# Interface edits in a minibinder against a DUF6573 family protein

The starting design was an 87-residue helical minibinder that sat against a DUF6573 family protein from the Bacillus cereus group, using helix 3, helix 4 and the loop between them. All structures and binding outcomes described here were computed predictions, and none was measured experimentally.

Target sequence: MNSLFGPAIHTYTRAEAIADGSLIDISNTAKEAGITIPIAITKRVFDFMVDNESEKDPVAMDWKTYDICSMLVYAAKRLPGNSEMLYPIVRICNGEESNVNLKATILGGDNGEPVFTVSLPDED

Starting design: MSKREEAEKLLEEARELADRAGETVPLEEAIEIVEAFVKLVPDSETAQELLAYLKHPYVKGPSEERKRQAKLFFKLYVETLIEELEQ

The predicted pose of the binder on its target:
Amino acid sequence: MNSLFGPAIHTYTRAEAIADGSLIDISNTAKEAGITIPIAITKRVFDFMVDNESEKDPVAMDWKTYDICSMLVYAAKRLPGNSEMLYPIVRICNGEESNVNLKATILGGDNGEPVFTVSLPDED
Amino acid sequence: MSKREEAEKLLEEARELADRAGETVPLEEAIEIVEAFVKLVPDSETAQELLAYLKHPYVKGPSEERKRQAKLFFKLYVETLIEELEQ
């Protein structure tokens, strides 16, 4: 077989985004909240919501990740059929609480499977 | 009182608990109300999710830092349960 056409143009994959730290895979914690499809948060969400303490607090990082997942479960049940949704969550940073929104997007993963990506509302 | 009426009363108690609680939800009382609701409406996946949340080690532990988050979650789920029961 003599193909004059090369392989498909390489695209930036979800696996590469996780490998280079642009996405952080939170699927293990998500299972505890009842999410059975793969889920990742962007580095901006991670810095803003999870690893946001002046002094590193791994225990707090765990429950902050759990809160992202549990609130997403609530939102996903109320807004079925949308590939993109905003949902509320309380941000905790150095003991201060504030109300913020996160954006959850359902798209096809690298193998066509449904995946969640959680990002900040102004993040494109 | 019918099971539906008992379930409605439990959800009104839950709503009142959330409104009364100030900065946080008293988790033991909330768990008791939701457990009673699950006995009346055992097929409610929403109630099972709420109960699992309230009992999760990250929530049930002594974390005053999550006062508004637990209250937000509880209020939203209680309102969802009320809507589902009306159907």

Binder Y53, H56 and Y58 gathered around target Y66, while binder L72, F73, L76 and Y77 covered the patch around target M71 and Y74. The start of helix 4 met target W63, D67 and the strand residues V90 and E97. Each variant was made from the working design, the best so far, and compared with it. Edited positions always refer to the binder.

## Helix contacts and the connecting loop

Variant 1 changed R to Y at position 66 and L to A at position 76. The arginine had rested on target W63 and formed a salt bridge with D67, and the leucine had touched target Y74. The pair was predicted to be strongly deleterious. No reliable pose emerged, so neither edit could be singled out.

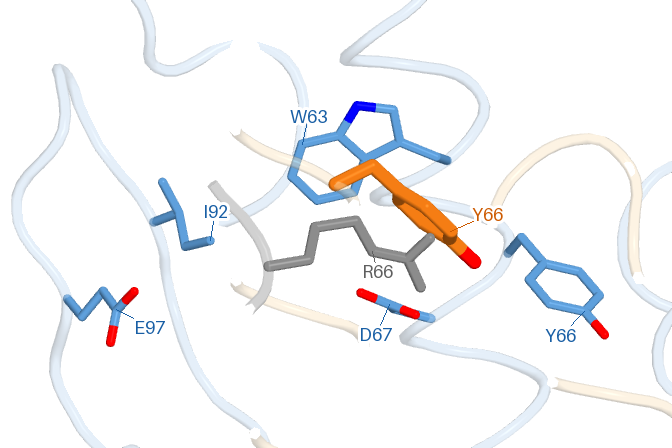
R to Y at position 66 near target W63 and D67, with the old side chain gray, the new one orange and target residues blue. Throughout, dashed lines are the polar contacts of just the one model drawn; the text counts only contacts that most of the models share.

Variant 2 changed R to K at position 66, beside target W63 and D67, and E to Y at position 83, which had no stable contact. It was predicted to be deleterious. Lysine kept both contacts and tyrosine made none, but binder Q69 lost its hydrogen bond to the target V90 backbone, suggesting a disturbance of neighboring residues.

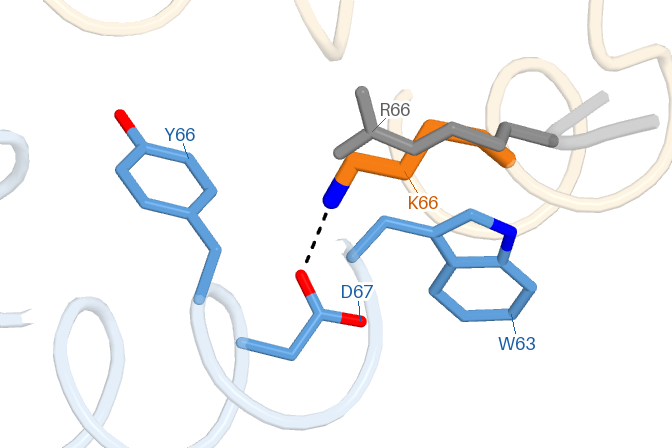
R to K at position 66 near target W63 and D67, with the old binder overlaid on the new pose.

Variant 3 combined E to F at position 49, formerly salt-bridged to target K77, with L to V at position 72, formerly against target M71, P88 and I89. The predicted effect was strongly deleterious. The binder could not be placed with confidence, perhaps because a charge pair and some hydrophobic reach were removed together.

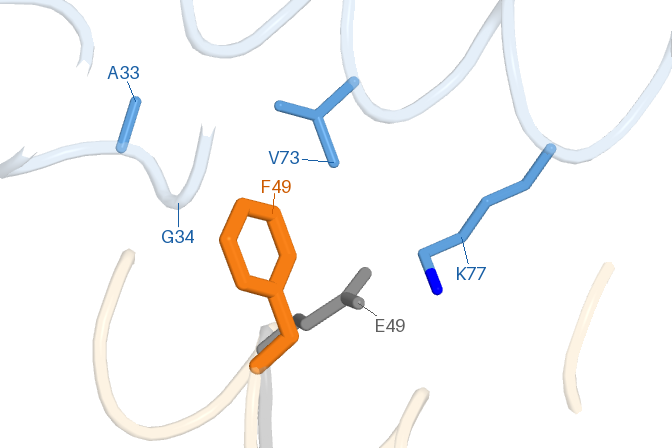
E to F at position 49 near target V73 and K77, with the variant overlaid on the earlier pose.

In the loop, variant 4 changed Y to R at position 58 and V to R at position 59. The tyrosine had lain against target D62, W63 and Y66, and the valine had grazed Y66. These edits were predicted to be strongly deleterious. The arginines formed salt bridges with target E32, D62 and D67, while binder R66 lost its own. Exposed charge pairs were apparently a poor substitute for the original packing.

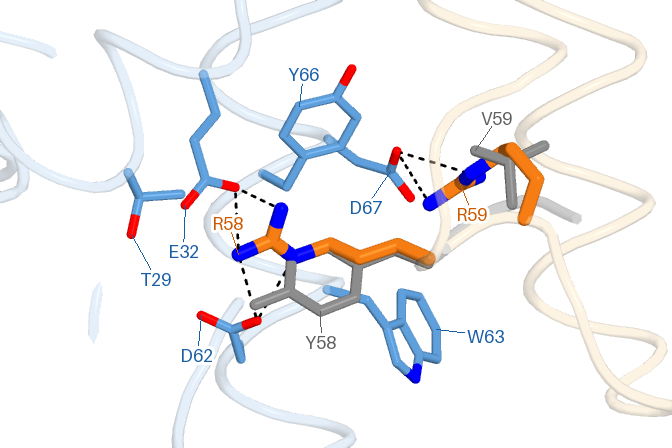
Y to R at position 58 and V to R at position 59, near target E32, D62, W63, Y66 and D67.

## The start of helix 4

Variant 5 changed E to L at position 64 and R to K at position 68. The glutamate had skimmed target E97, and the arginine had paired with E97 and contacted target V90 and N99. The combination was predicted to be beneficial and became the working design. Lysine kept the salt bridge and hydrogen-bonded to the target G95 backbone, leucine made no stable contact, and binder Y53 gained a hydrogen bond to target D67. Removing a negative charge near target E97 may have helped, although the edits were not separated.

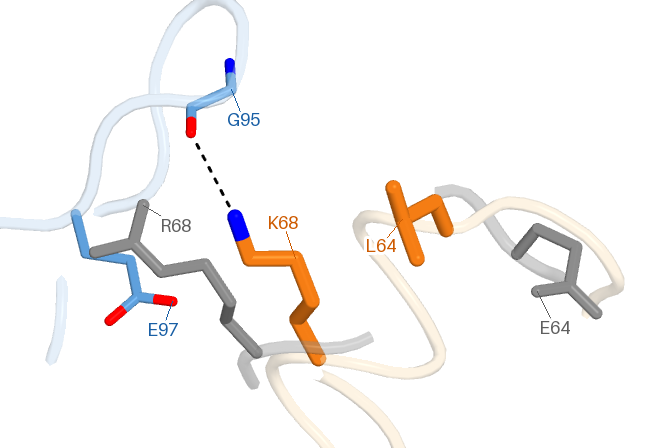
E to L at position 64 and R to K at position 68 near target G95 and E97, with the old binder overlaid on the new pose.

Variant 6 changed P to S at position 57, which lacked a lasting contact, and R to A at position 66, which had engaged target W63 and D67. The result was predicted to be strongly deleterious. Alanine kept only the W63 contact, and binder Y58 came away from all three of its partners. Losing either proline's rigidity or the long side chain at 66 may have loosened the loop.

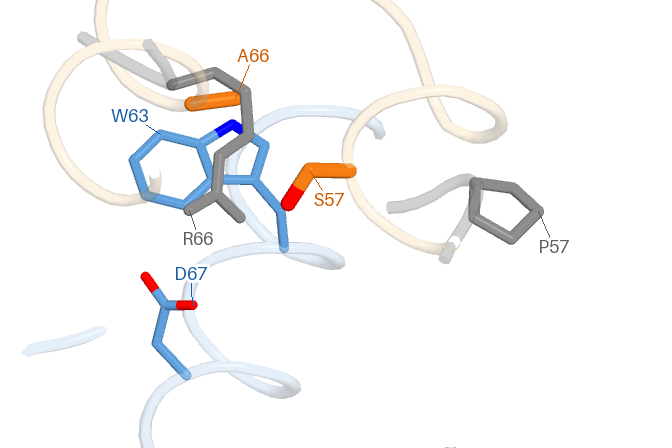
P to S at position 57 and R to A at position 66, with target W63 and D67.

## Along the target's helical face

Variant 7 changed Y to Q at position 53, which had contacted target Y66, D67 and S70, and H to Y at position 56, which had touched target Y66 and hydrogen-bonded to E32. It was predicted to be strongly deleterious. The binder shifted, glutamine made only a hydrogen bond to target Y66, and the new tyrosine found no partner. The original rings probably fitted this surface more closely.

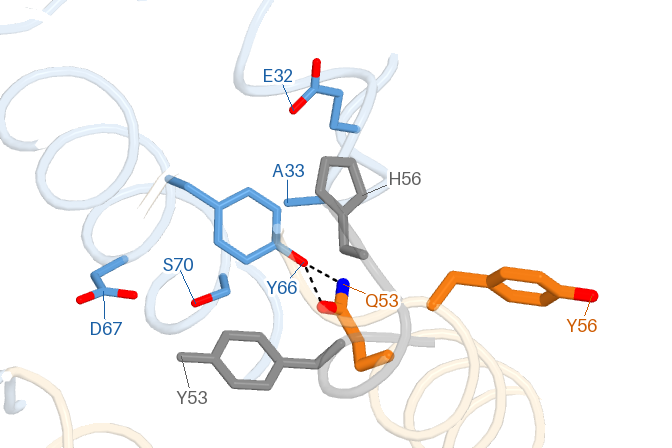
Y to Q at position 53 and H to Y at position 56, near target E32, Y66, D67 and S70.

Variant 8 paired Y to W at position 53, over target Y66, D67 and S70, with R to H at position 66, beside target W63 and D67. Together they were predicted to be strongly deleterious. Histidine retained both partners, but tryptophan only brushed target Y66 and S70, suggesting that a larger ring did not provide a better fit.

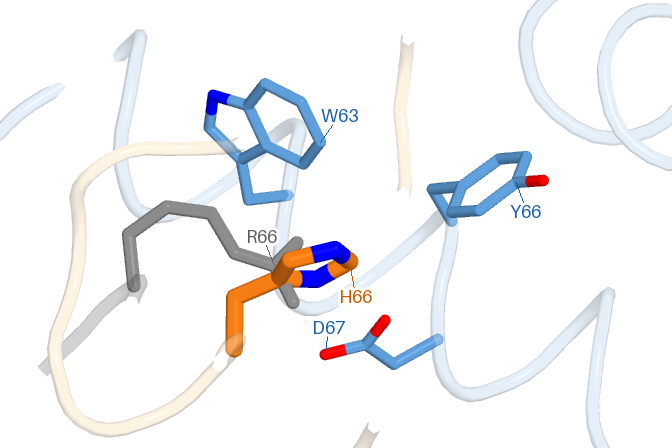
R to H at position 66, near target W63, Y66 and D67.

Variant 9 changed E to T at position 65 and L to H at position 76. The glutamate had contacted target W63, I92 and G95 while lying near the like-charged E53, and the leucine had covered target M71 and Y74. A strongly deleterious effect was predicted. No dependable pose remained. Any relief of charge repulsion may have been outweighed by shortening one side chain or making the other polar.

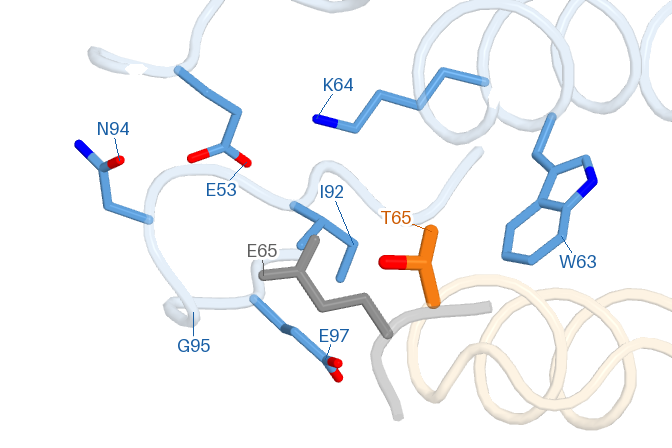
E to T at position 65, near target E53, W63, I92 and G95.

Variant 10 changed E to K at position 49, which had paired with target K77 and R78, and Y to V at position 53, which had spanned target Y66, D67 and S70. This was predicted to be strongly deleterious. Lysine touched only target V73, and valine scarcely reached target Y66 and S70. Charge reversal beside a basic patch and loss of the ring were both plausible causes.

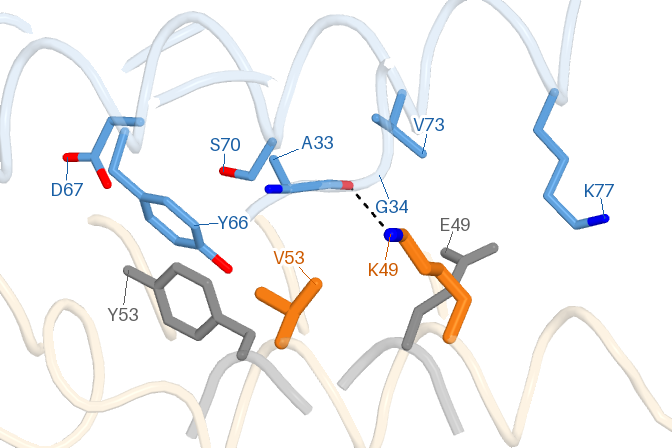
E to K at position 49 and Y to V at position 53, near target Y66, S70, V73 and K77.

Variant 11 changed E to R at position 45, at the fringe of target K77, and Y to A at position 58, against target D62, W63 and Y66. The edits were predicted to be strongly deleterious. In a shifted pose, arginine made no stable contact and alanine reached only target W63, consistent with the loop needing a larger packing surface.

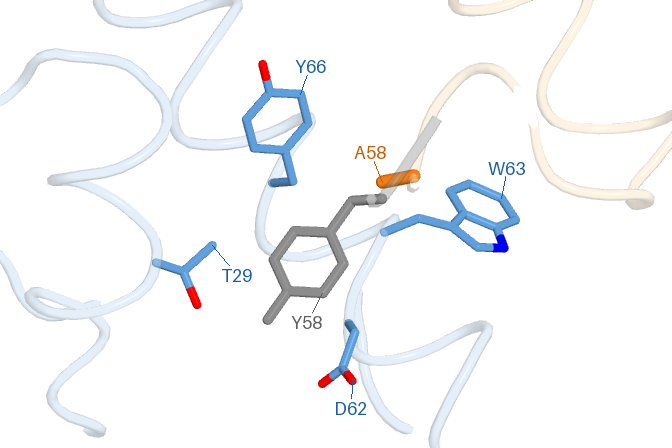
Y to A at position 58, near target D62, W63 and Y66.

Variant 12 combined E to K at position 45, again near target K77, with F to M at position 73, which had rested on target S70 and M71. Its predicted effect was strongly deleterious. Methionine kept both partners and lysine had none, while binder E65 and Q69 lost contact with target G95 and I92, respectively. Contacts at the edited positions did not explain so large an effect.

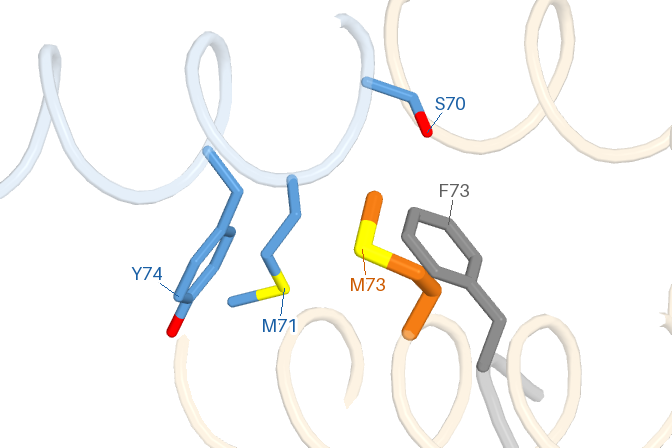
F to M at position 73, near target S70, M71 and Y74.

Variant 13 changed Y to V at position 58, against target D62, W63 and Y66, and Y to M at position 77, against target Y74. It was predicted to be deleterious. The binder moved, but valine still met target W63 and Y66, and methionine still met Y74. This partly preserved packing may explain why the penalty was milder than in the variant with alanine at 58, although the accompanying edits differed.

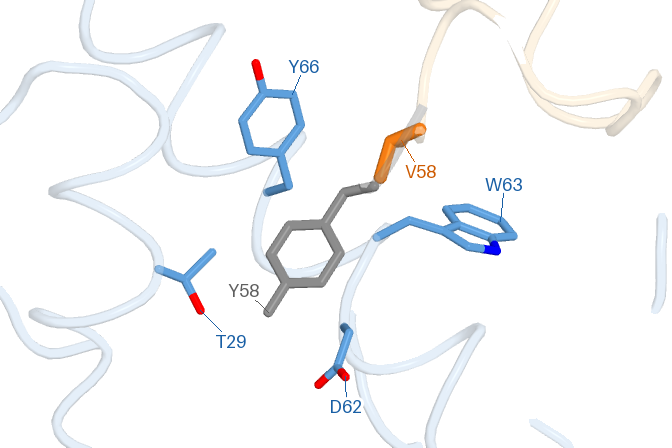
Y to V at position 58, near target D62, W63 and Y66.

## Between the target's helix and strands

Variant 14 changed Q to L at position 69 and L to A at position 72. The glutamine had touched target W63 and I92 and hydrogen-bonded to the V90 backbone, and the leucine had leaned on target V90. The pair was predicted to be strongly deleterious. The binder's placement became uncertain, possibly because a leucine side chain cannot hydrogen-bond and alanine offers little hydrophobic surface.

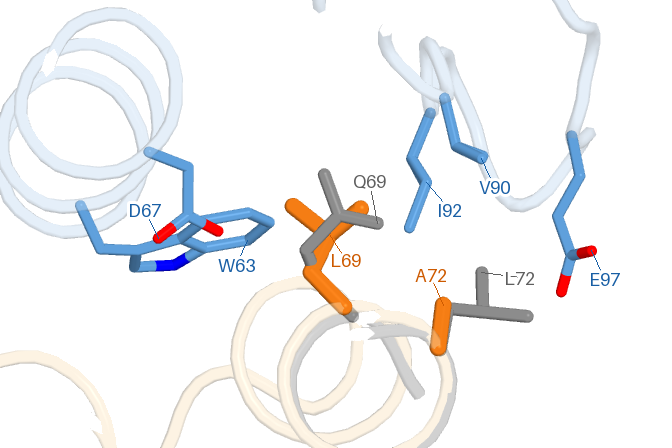
Q to L at position 69 and L to A at position 72 near target W63, V90 and I92, with the variant overlaid on the earlier pose.

Variant 15 changed R to Q at position 66, which had engaged target W63 and D67, and Q to N at position 69, which had met target W63, I92 and the V90 backbone. These edits were predicted to be beneficial and were carried into the working design. Glutamine stayed on target W63 without the salt bridge, while asparagine hydrogen-bonded to both target D67 and the V90 backbone. The shorter amide may have linked helix and strand well enough to make the bridge unnecessary, but neither edit was tested alone.

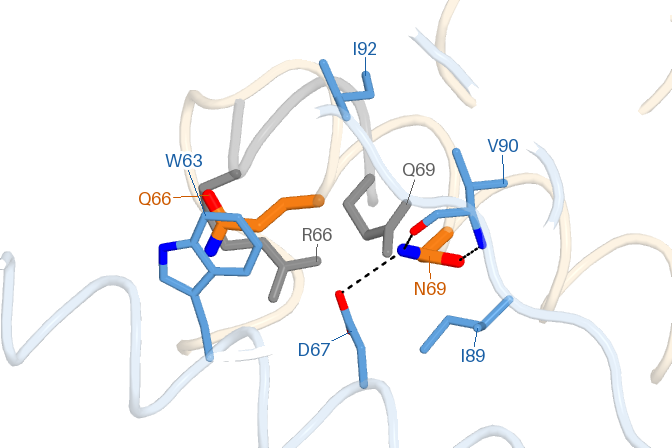
R to Q at position 66 and Q to N at position 69, near target W63, D67 and V90.

Variant 16 changed N to R at position 69, the link between target D67 and V90, and E to W at position 83, which by then paired with target R78. The outcome was predicted to be strongly deleterious. Arginine formed a salt bridge with target D67 and kept the backbone bond, but the pose shifted and tryptophan made no lasting contact. Extra bulk at 69 or the lost charge pair at 83 could have been responsible.

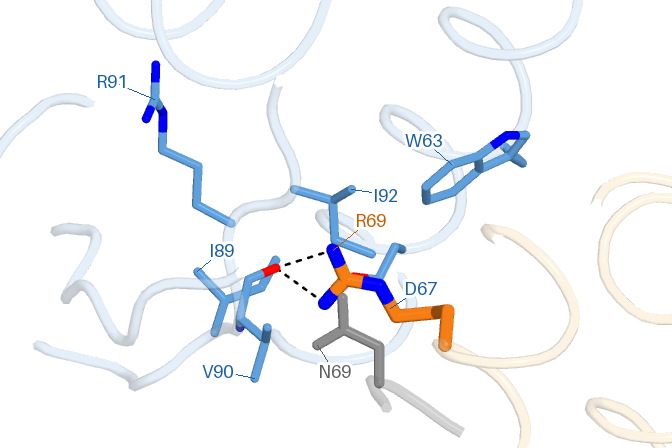
N to R at position 69, near target W63, D67, V90 and I92.

Variant 17 changed E to H at position 65, which had lain against target W63, R91 and I92, and K to R at position 68, which had touched target V90 and paired with E97. It was predicted to be strongly deleterious. Histidine lost target R91, arginine kept the salt bridge but lost target V90, and binder S63 and L64 left target W63 and I92. The start of helix 4 thus appeared less snugly seated.

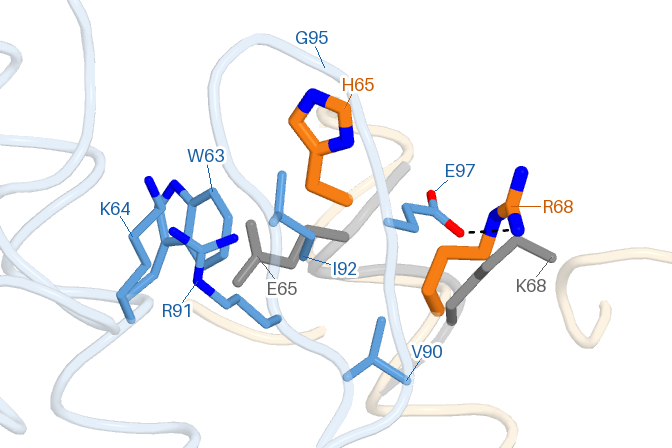
E to H at position 65 and K to R at position 68, near target W63, V90, R91, I92 and E97.

## The interface as a whole

The best design overall was variant 15, which carried L64, Q66, K68 and N69. Together, these edits were predicted to be strongly beneficial relative to the start, and the interface was modelled with confidence.

Final design: MSKREEAEKLLEEARELADRAGETVPLEEAIEIVEAFVKLVPDSETAQELLAYLKHPYVKGPSLEQKKNAKLFFKLYVETLIEELEQ

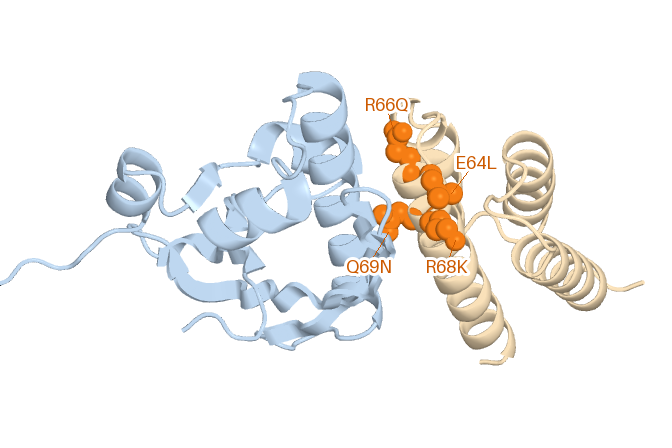
The final complex, with the target pale blue, the binder pale orange and side chains that differ from the start shown as orange spheres.

The predictions favored binder rings Y53, H56 and Y58 around target Y66, and large hydrophobic side chains at binder positions 72, 73, 76 and 77 over the target M71 and Y74 patch. Between these groups, they favored neutral amides, with binder Q66 on target W63 and binder N69 joining target D67 to the V90 backbone. At the start of helix 4, the preferred combination was L64 and E65 against target I92, with K68 facing target E97. Acidic binder residues E49 and E83 complemented target K77 and R78.

The predictions disfavored variants that replaced the contacting rings, shortened the leucines at 72 or 76, put positive charge at 45 or 49, or placed leucine or arginine at 69. Because every variant carried two edits, these preferences were better supported for combinations than for single positions.